# Fitting a minibinder to a putative DNA repair methyltransferase

How does a small protein cover a surface where greasy aromatic rings sit beside positively charged arginines? Rings generally prefer shelter from water, while charges need water or a polar partner. A 76-residue helical minibinder faces this problem on its target, a putative methylated-DNA-[protein]-cysteine S-methyltransferase from the Terrabacteria group. All structures and binding effects here come from computation, not experiment.

Target sequence: MTQSGSTSAPSTSLYQRFYEVVRRIPPGRVATYGQVARVAGYPGYARQVGYALFRLQGQNTDIPWQRVINAQGRISYSPFRLGYDDLQKALLQAEGIHFDAEGQVDLQQFGWDPGEA

Starting binder: EDPMPLIQEMYERYVERHGREPSDDEFFDVLILAPLMPEASDAEVVAAIRKQLPGFEIDDEFIDVMLRFRRAAAAQ

The two are predicted to dock like this:
Amino acid sequence: MTQSGSTSAPSTSLYQRFYEVVRRIPPGRVATYGQVARVAGYPGYARQVGYALFRLQGQNTDIPWQRVINAQGRISYSPFRLGYDDLQKALLQAEGIHFDAEGQVDLQQFGWDPGEA
Amino acid sequence: EDPMPLIQEMYERYVERHGREPSDDEFFDVLILAPLMPEASDAEVVAAIRKQLPGFEIDDEFIDVMLRFRRAAAAQ
């Protein structure tokens, strides 16, 4: 016990900050990865948000990772996502999110507004 | 090792090597996600990246950081 007042491990602190922001997104709304990063106080960390949320896919979690999409209003489809891209769409549709014919969500209609901050 | 700073280091090395920022489709969907394949070997991860990003010139320094990221992520 030689150090007191040490800062928390950075990645543990980042995970907690991102997850707390994501928990605030209500059902039927979406945020972008960049928005989550900015609200958490880490502008430019959209990629780290994506990693933190990817780690939750397939886990038993109450964090609504499905409510975070890319800045184009789309779910990214990748062979490395192992079908969680289709699951994400199904979960969002069950919450009332509408995808247009091109797979885009209208962020003006469905985008999360975390307040006048 | 903490994987979060390694993501930032991979991003910075990409920009330094290529003189531009990667798109999200290049960086997250391939360069971050491919190393997370649990059943692949390191060589299979590198090959998958080359297949998905044929114009991306992966150098040894990037591979080193990427494989450190892969090991750090697997240890969590």

Each design mutates the parent sequence, meaning the best binder so far, and is compared with it. Mutations carry forward only when the prediction improves.

## F28M + A73E

Binder F28, in helix 2, lies against target G50, Y51 and R81, while binder A73, in helix 4, touches target Y51. Does F28M + A73E damage the interface?

Result: No, predicted binding holds, and the parent sequence stays. M28 keeps target G50 and Y51 but loses R81. E73 hydrogen-bonds to target Y15 and Y51 and forms a salt bridge with R55. Binder P3 and M4 lose contact with target Y51, so gains and losses may cancel.

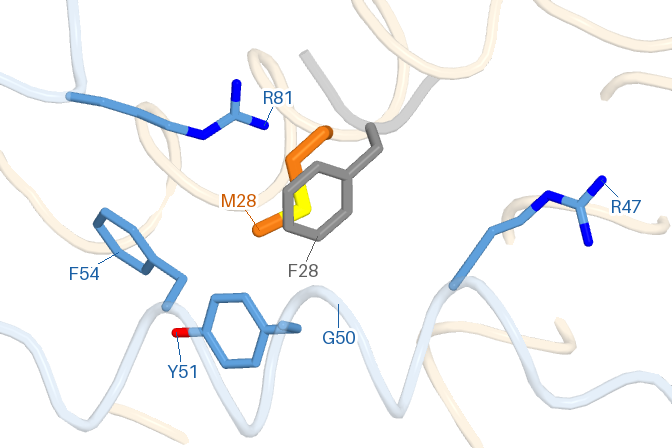
F28M near target G50, Y51 and R81, with the old side chain gray, the new one orange and target residues blue. In every panel, a dashed line is a polar contact in that particular model; the description keeps to bonds found in a majority of the models.

## L36R

Binder L36, in helix 2, rests on target Y51 and F54. Is the L36R variant a weaker or stronger partner?

Result: Apparently neither, as modelled, so it is set aside. R36 touches target F54 and L82 and hydrogen-bonds to the backbone of F80. Arginine's long hydrocarbon stem may stand in for leucine while its tip finds a polar partner.

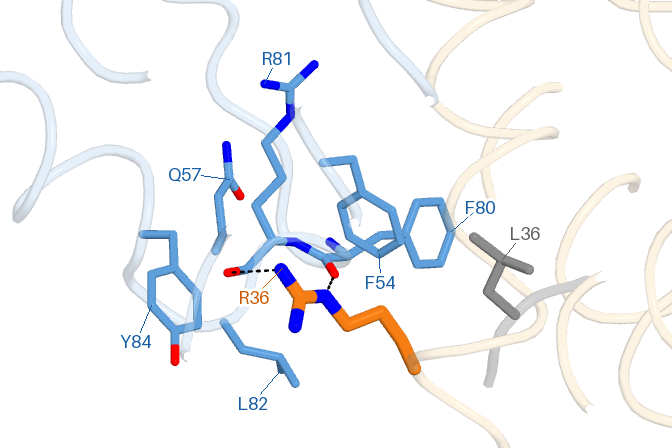
L36R near target F54, F80 and L82, with the old binder laid onto the new pose.

## L36D + A48E

Binder L36 contacts target Y51 and F54, and binder A48, in helix 3, touches target F80. Is the L36D + A48E variant going to bind worse?

Result: Yes, it is predicted to bind far worse. No reliable binding arrangement emerges. Placing carboxylates against aromatic rings probably costs them favorable contact with water, although the effects of the two mutations cannot be separated.

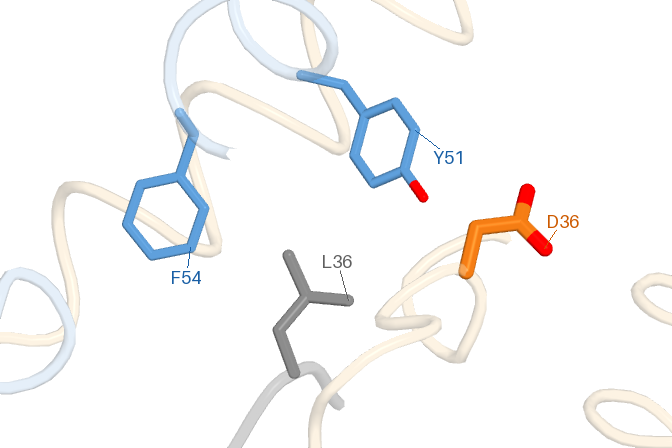
L36D near target Y51 and F54, with the variant laid onto the earlier design's pose.

## F28Y + D29Y

In helix 2, binder F28 touches target G50, Y51 and R81. Its neighbor D29 has a backbone hydrogen bond with target S78 and a salt bridge with R81. True or false: F28Y + D29Y changes binding very little.

Result: False; computed binding deteriorates. Y28 now meets target F54, and Y29 meets target F80. Those ring contacts may not repay the loss of the aspartate's polar interactions, but either mutation could be responsible.

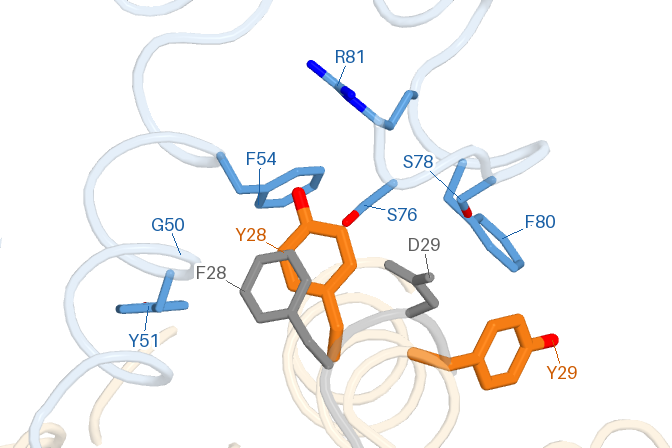
F28Y + D29Y with target Y51, F54, S78, F80 and R81.

## A34W

Binder A34, in helix 2, sets its methyl group against target F80. Which direction does affinity move with A34W?

Result: Downward, by prediction. W34 still touches target F80, but binder V30 no longer does, and binder D29 loses its hydrogen bond to target S78 and its salt bridge to R81. The bulky indole may displace this stretch of helix.

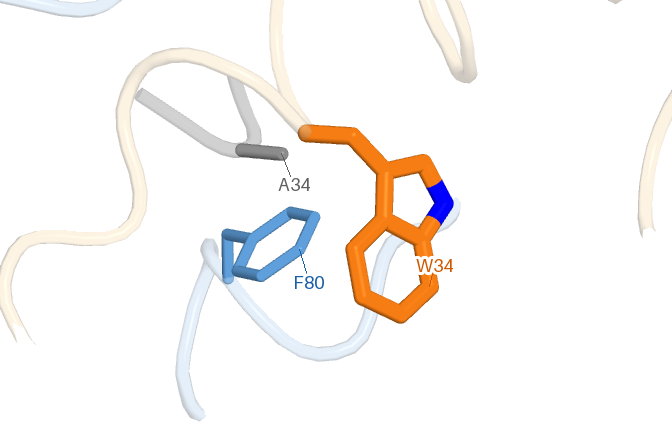
A34W beside target F80.

## A34F

The same binder alanine, next to target F80, now becomes phenylalanine. Does A34F damage the interface?

Result: Yes, binding is expected to suffer. F34 maintains contact with target F80, yet binder D29 again loses target S78 and R81, and new contacts from helix 1 do not compensate. Similar results with two different rings suggest that position 34 has little spare room.

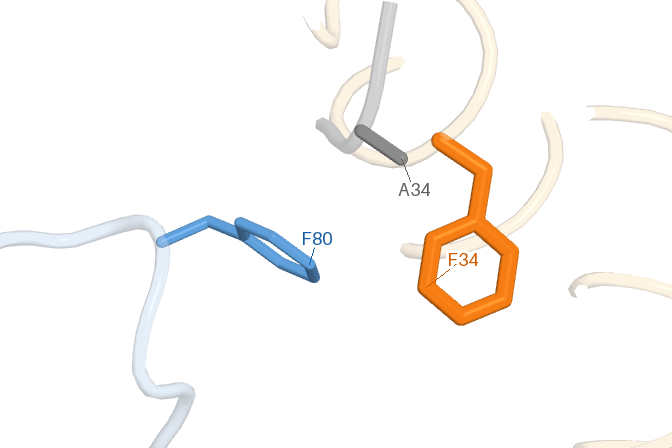
A34F beside target F80.

## I7T

Binder I7, in helix 1, nestles against target Q48 and Y51. Is the I7T variant a weaker or stronger partner?

Result: Far weaker, it appears from the model, which cannot place the binder with confidence. Threonine keeps isoleucine's branching but is shorter and carries a hydroxyl, so it may spoil a close nonpolar fit.

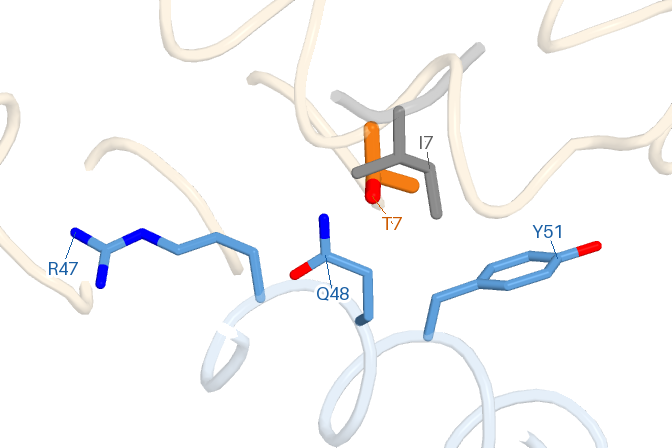
I7T with target R47, Q48 and Y51.

## Q8R + L36P

Binder Q8, in helix 1, hydrogen-bonds to target Q48, and binder L36 leans on target Y51 and F54. Is the Q8R + L36P variant going to bind worse?

Result: Yes, far worse in the prediction, with no dependable structure for the complex. R8 could be repelled by target R47, and proline could distort helix 2. This design alone cannot distinguish those possibilities.

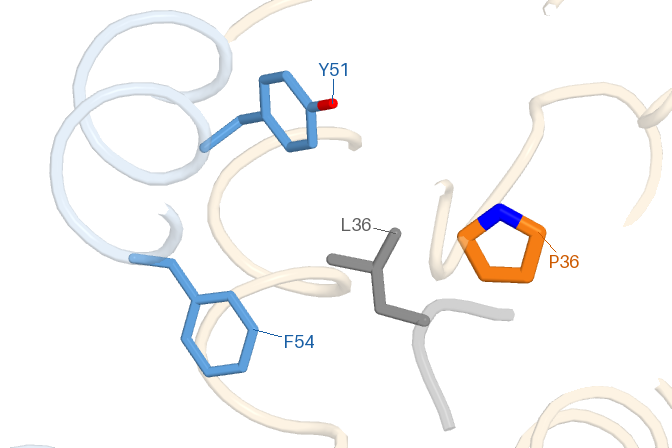
L36P near target Y51 and F54, with the variant laid onto the earlier design's pose.

## L36P

Here only binder L36, the neighbor of target Y51 and F54, is replaced. True or false: compared with the parent sequence, L36P changes binding very little.

Result: False; predicted binding deteriorates sharply. P36 makes no lasting target contact. Binder I32 and P35 pick up target Y51 and F80, respectively, but binder D29 loses its salt bridge to target R81. Proline lacks the backbone NH that a helix uses for hydrogen bonding, so it probably disturbs the helix as well as removing leucine's packing. A large loss therefore does not require Q8R.

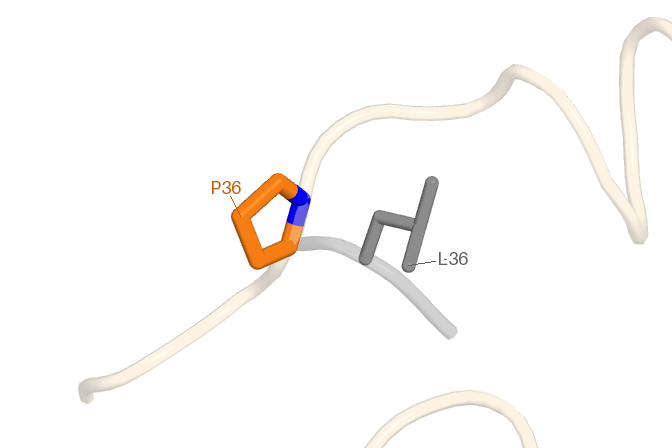
L36P, with the old binder laid onto the new pose and no target residue close enough to draw.

## F69I

Binder F69 extends from helix 4 to target Y51. Which direction does affinity move with F69I?

Result: Steeply downward, as computed. I69 has no consistent contact with the target, and binder F28 also loses target Y51. Being hydrophobic seems insufficient here, perhaps because isoleucine lacks the reach and flat face of a phenyl ring.

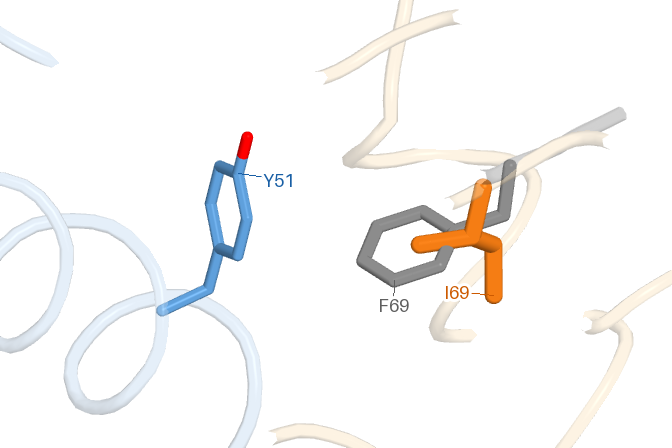
F69I beside target Y51.

## I7S

Binder I7, which touches target Q48 and Y51, now becomes serine. Does I7S damage the interface?

Result: Yes, predicted binding suffers greatly, and the binder's placement is uncertain. Serine retains even less nonpolar surface than threonine, supporting the inference that this position depends on snug hydrophobic packing.

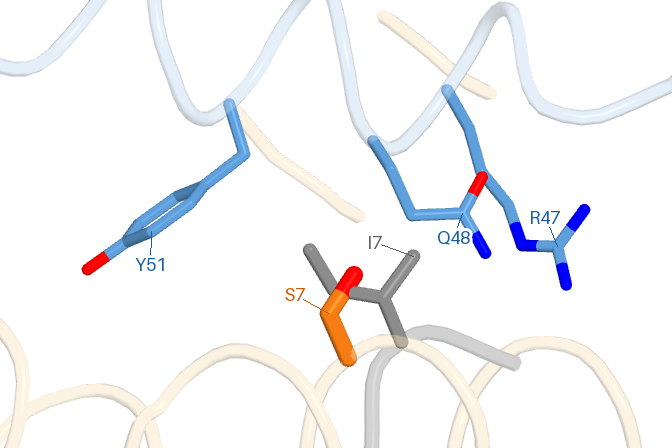
I7S with target R47, Q48 and Y51.

## F69M + Q76W

Binder F69 contacts target Y51, while the binder's terminal Q76 hydrogen-bonds to target Y15. Is the F69M + Q76W variant a weaker or stronger partner?

Result: Much weaker, the prediction suggests, and there is no trustworthy pose to inspect. Losing the ring at position 69 is an explanation consistent with F69I, but the added tryptophan may also contribute.

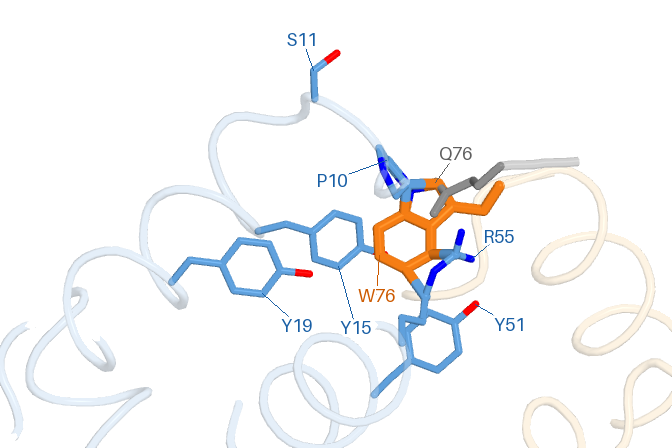
Q76W with target Y15, Y19, Y51 and R55.

## I7F

Phenylalanine replaces binder I7 at its contact with target Q48 and Y51. Is the I7F variant going to bind worse?

Result: Yes, far worse as modelled, with no convincing placement on the target. A larger nonpolar residue thus fares poorly, as the smaller polar ones do, suggesting that isoleucine's size and shape matter along with its hydrophobicity.

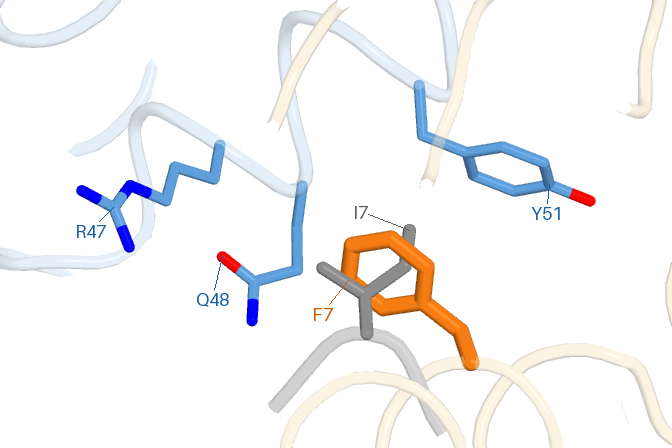
I7F with target R47, Q48 and Y51.

## Y11F

Binder Y11, in helix 1, lies against target R47. True or false: Y11F changes binding very little.

Result: True, by prediction, so the starting binder remains the parent sequence. F11 preserves the contact with target R47, and binder Q76 gains one with target R55. The ring probably does the work at position 11, with little help from the hydroxyl.

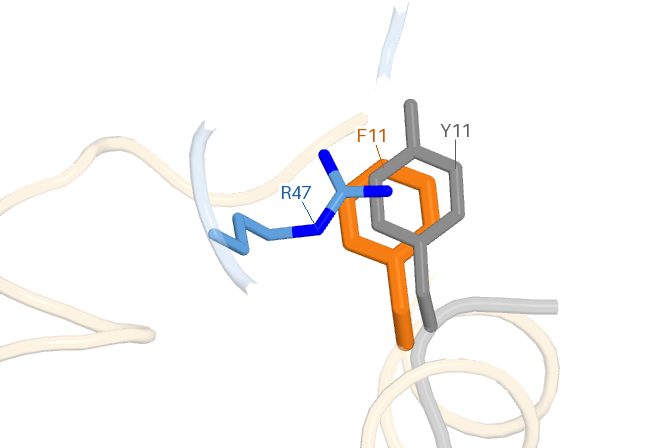
Y11F beside target R47.

## P35A

Binder P35 sits in helix 2 without any persistent target contact. Which direction does affinity move with P35A?

Result: Upward in the model, and P35A joins the parent sequence. A35 only grazes target Y51. Binder F28 trades target Y51 for R47 and F54, and binder D29 changes how it hydrogen-bonds to target S78. Alanine suits a helix better than proline, so the benefit may come indirectly, from how helix 2 presents its other side chains.

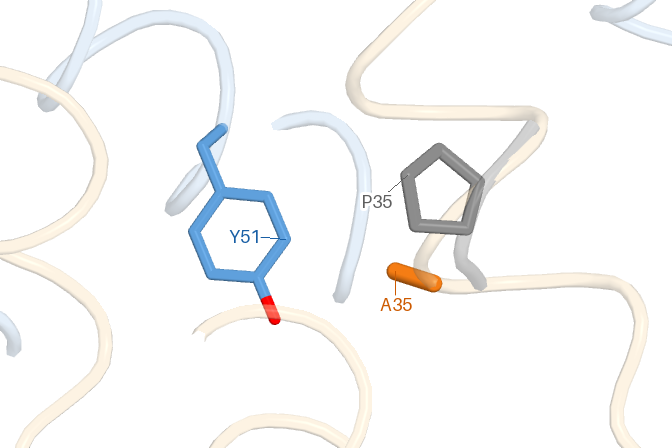
P35A near target Y51, with the old binder laid onto the new pose.

## I32R

In the new parent sequence, binder I32 of helix 2 touches target F54 and F80. Does I32R damage the interface?

Result: No, it is expected to benefit binding, and it is kept alongside P35A. R32 retains both rings and also contacts target R81, despite their like charges. Binder D25 gains a hydrogen bond to target S76. Arginine can lay its stem and charged tip against aromatic faces, which may outweigh the repulsion.

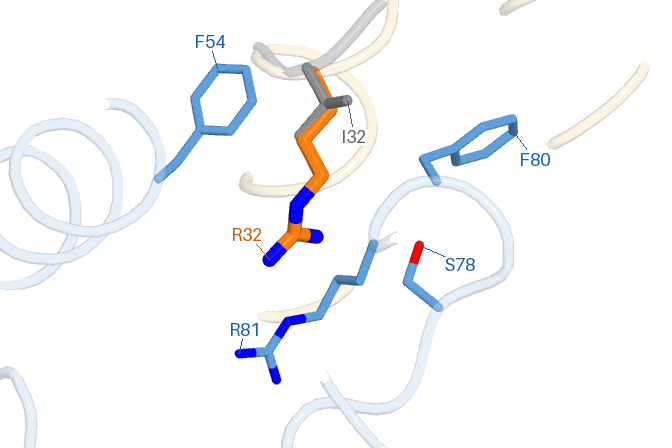
I32R with target F54, F80 and R81.

## D64E

Binder D64, in helix 4, has no regular partner on the target. Is the D64E variant a weaker or stronger binder?

Result: Apparently neither, as computed, and D64 stays. E64 likewise makes no sustained contact. Lengthening a side chain that does not engage the target, while preserving its charge, plausibly leaves the interface undisturbed.

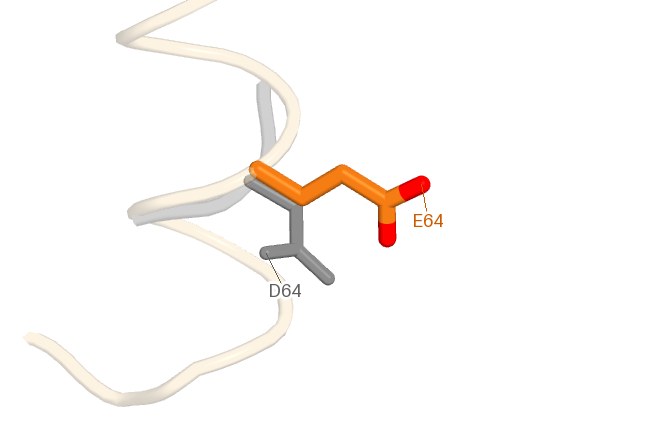
D64E, with no target residue close enough to draw.

## E1D + F28M

Binder E1, at the start of the chain, makes no stable target contact. In the current parent sequence, binder F28 touches target Y33, R47 and G50. Is the E1D + F28M variant going to bind worse?

Result: No, it is predicted to bind better, and both mutations are kept. D1 still has no steady partner, while M28 contacts target R47, G50 and Y51. Binder L36 gains target F80, although binder D25 loses target S76. Flexible methionine may suit the adjusted helix, but neither mutation is tested alone. F28M + A73E makes little difference in the starting binder, so the surrounding sequence may matter.

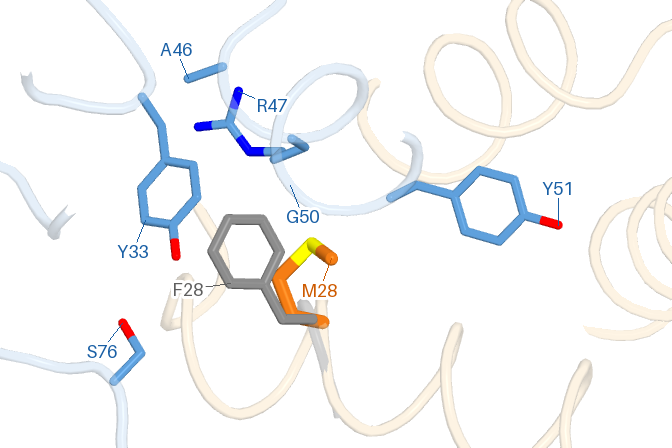
F28M with target Y33, R47, G50 and Y51.

## E1D + F28M + I32R + P35A

The best design overall combines these mutations. It is predicted to bind far better than the starting binder, and its interface is modelled with confidence.

Final binder: DDPMPLIQEMYERYVERHGREPSDDEFMDVLRLAALMPEASDAEVVAAIRKQLPGFEIDDEFIDVMLRFRRAAAAQ

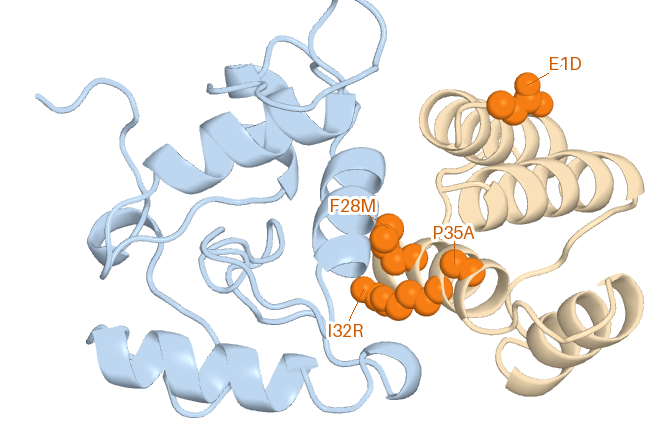
The final complex, with the target pale blue, the binder pale orange and the side chains changed by E1D + F28M + I32R + P35A as orange spheres.

## What does this target want from a binder?

The predictions favor closely fitted nonpolar side chains around target Y51, especially isoleucine at binder position 7 and phenylalanine at 69. Binder M28 joins them, as does M4, which spans target L14, Y15, F18, Q48, Y51 and A52 but is never mutated.

Over target F54 and F80, they favor side chains with substantial hydrocarbon portions: arginine at binder position 32, and leucine or arginine at 36. Alanine is preferred over large rings at 34 and over proline at 35.

Polar partners complete the modelled interface. Binder E21 and D24 form salt bridges with target R47, which also accepts either tyrosine or phenylalanine at binder position 11. Binder Q8 hydrogen-bonds to target Q48, binder D29 to target S78, and binder Q76 to target Y15 and R55, although no design isolates the value of these bonds.

The predictions argue against small polar residues or phenylalanine at binder position 7, losing the ring at 69, bulk at 34 and proline at 36. They also disfavor the paired acids at 36 and 48 and the paired tyrosines at 28 and 29.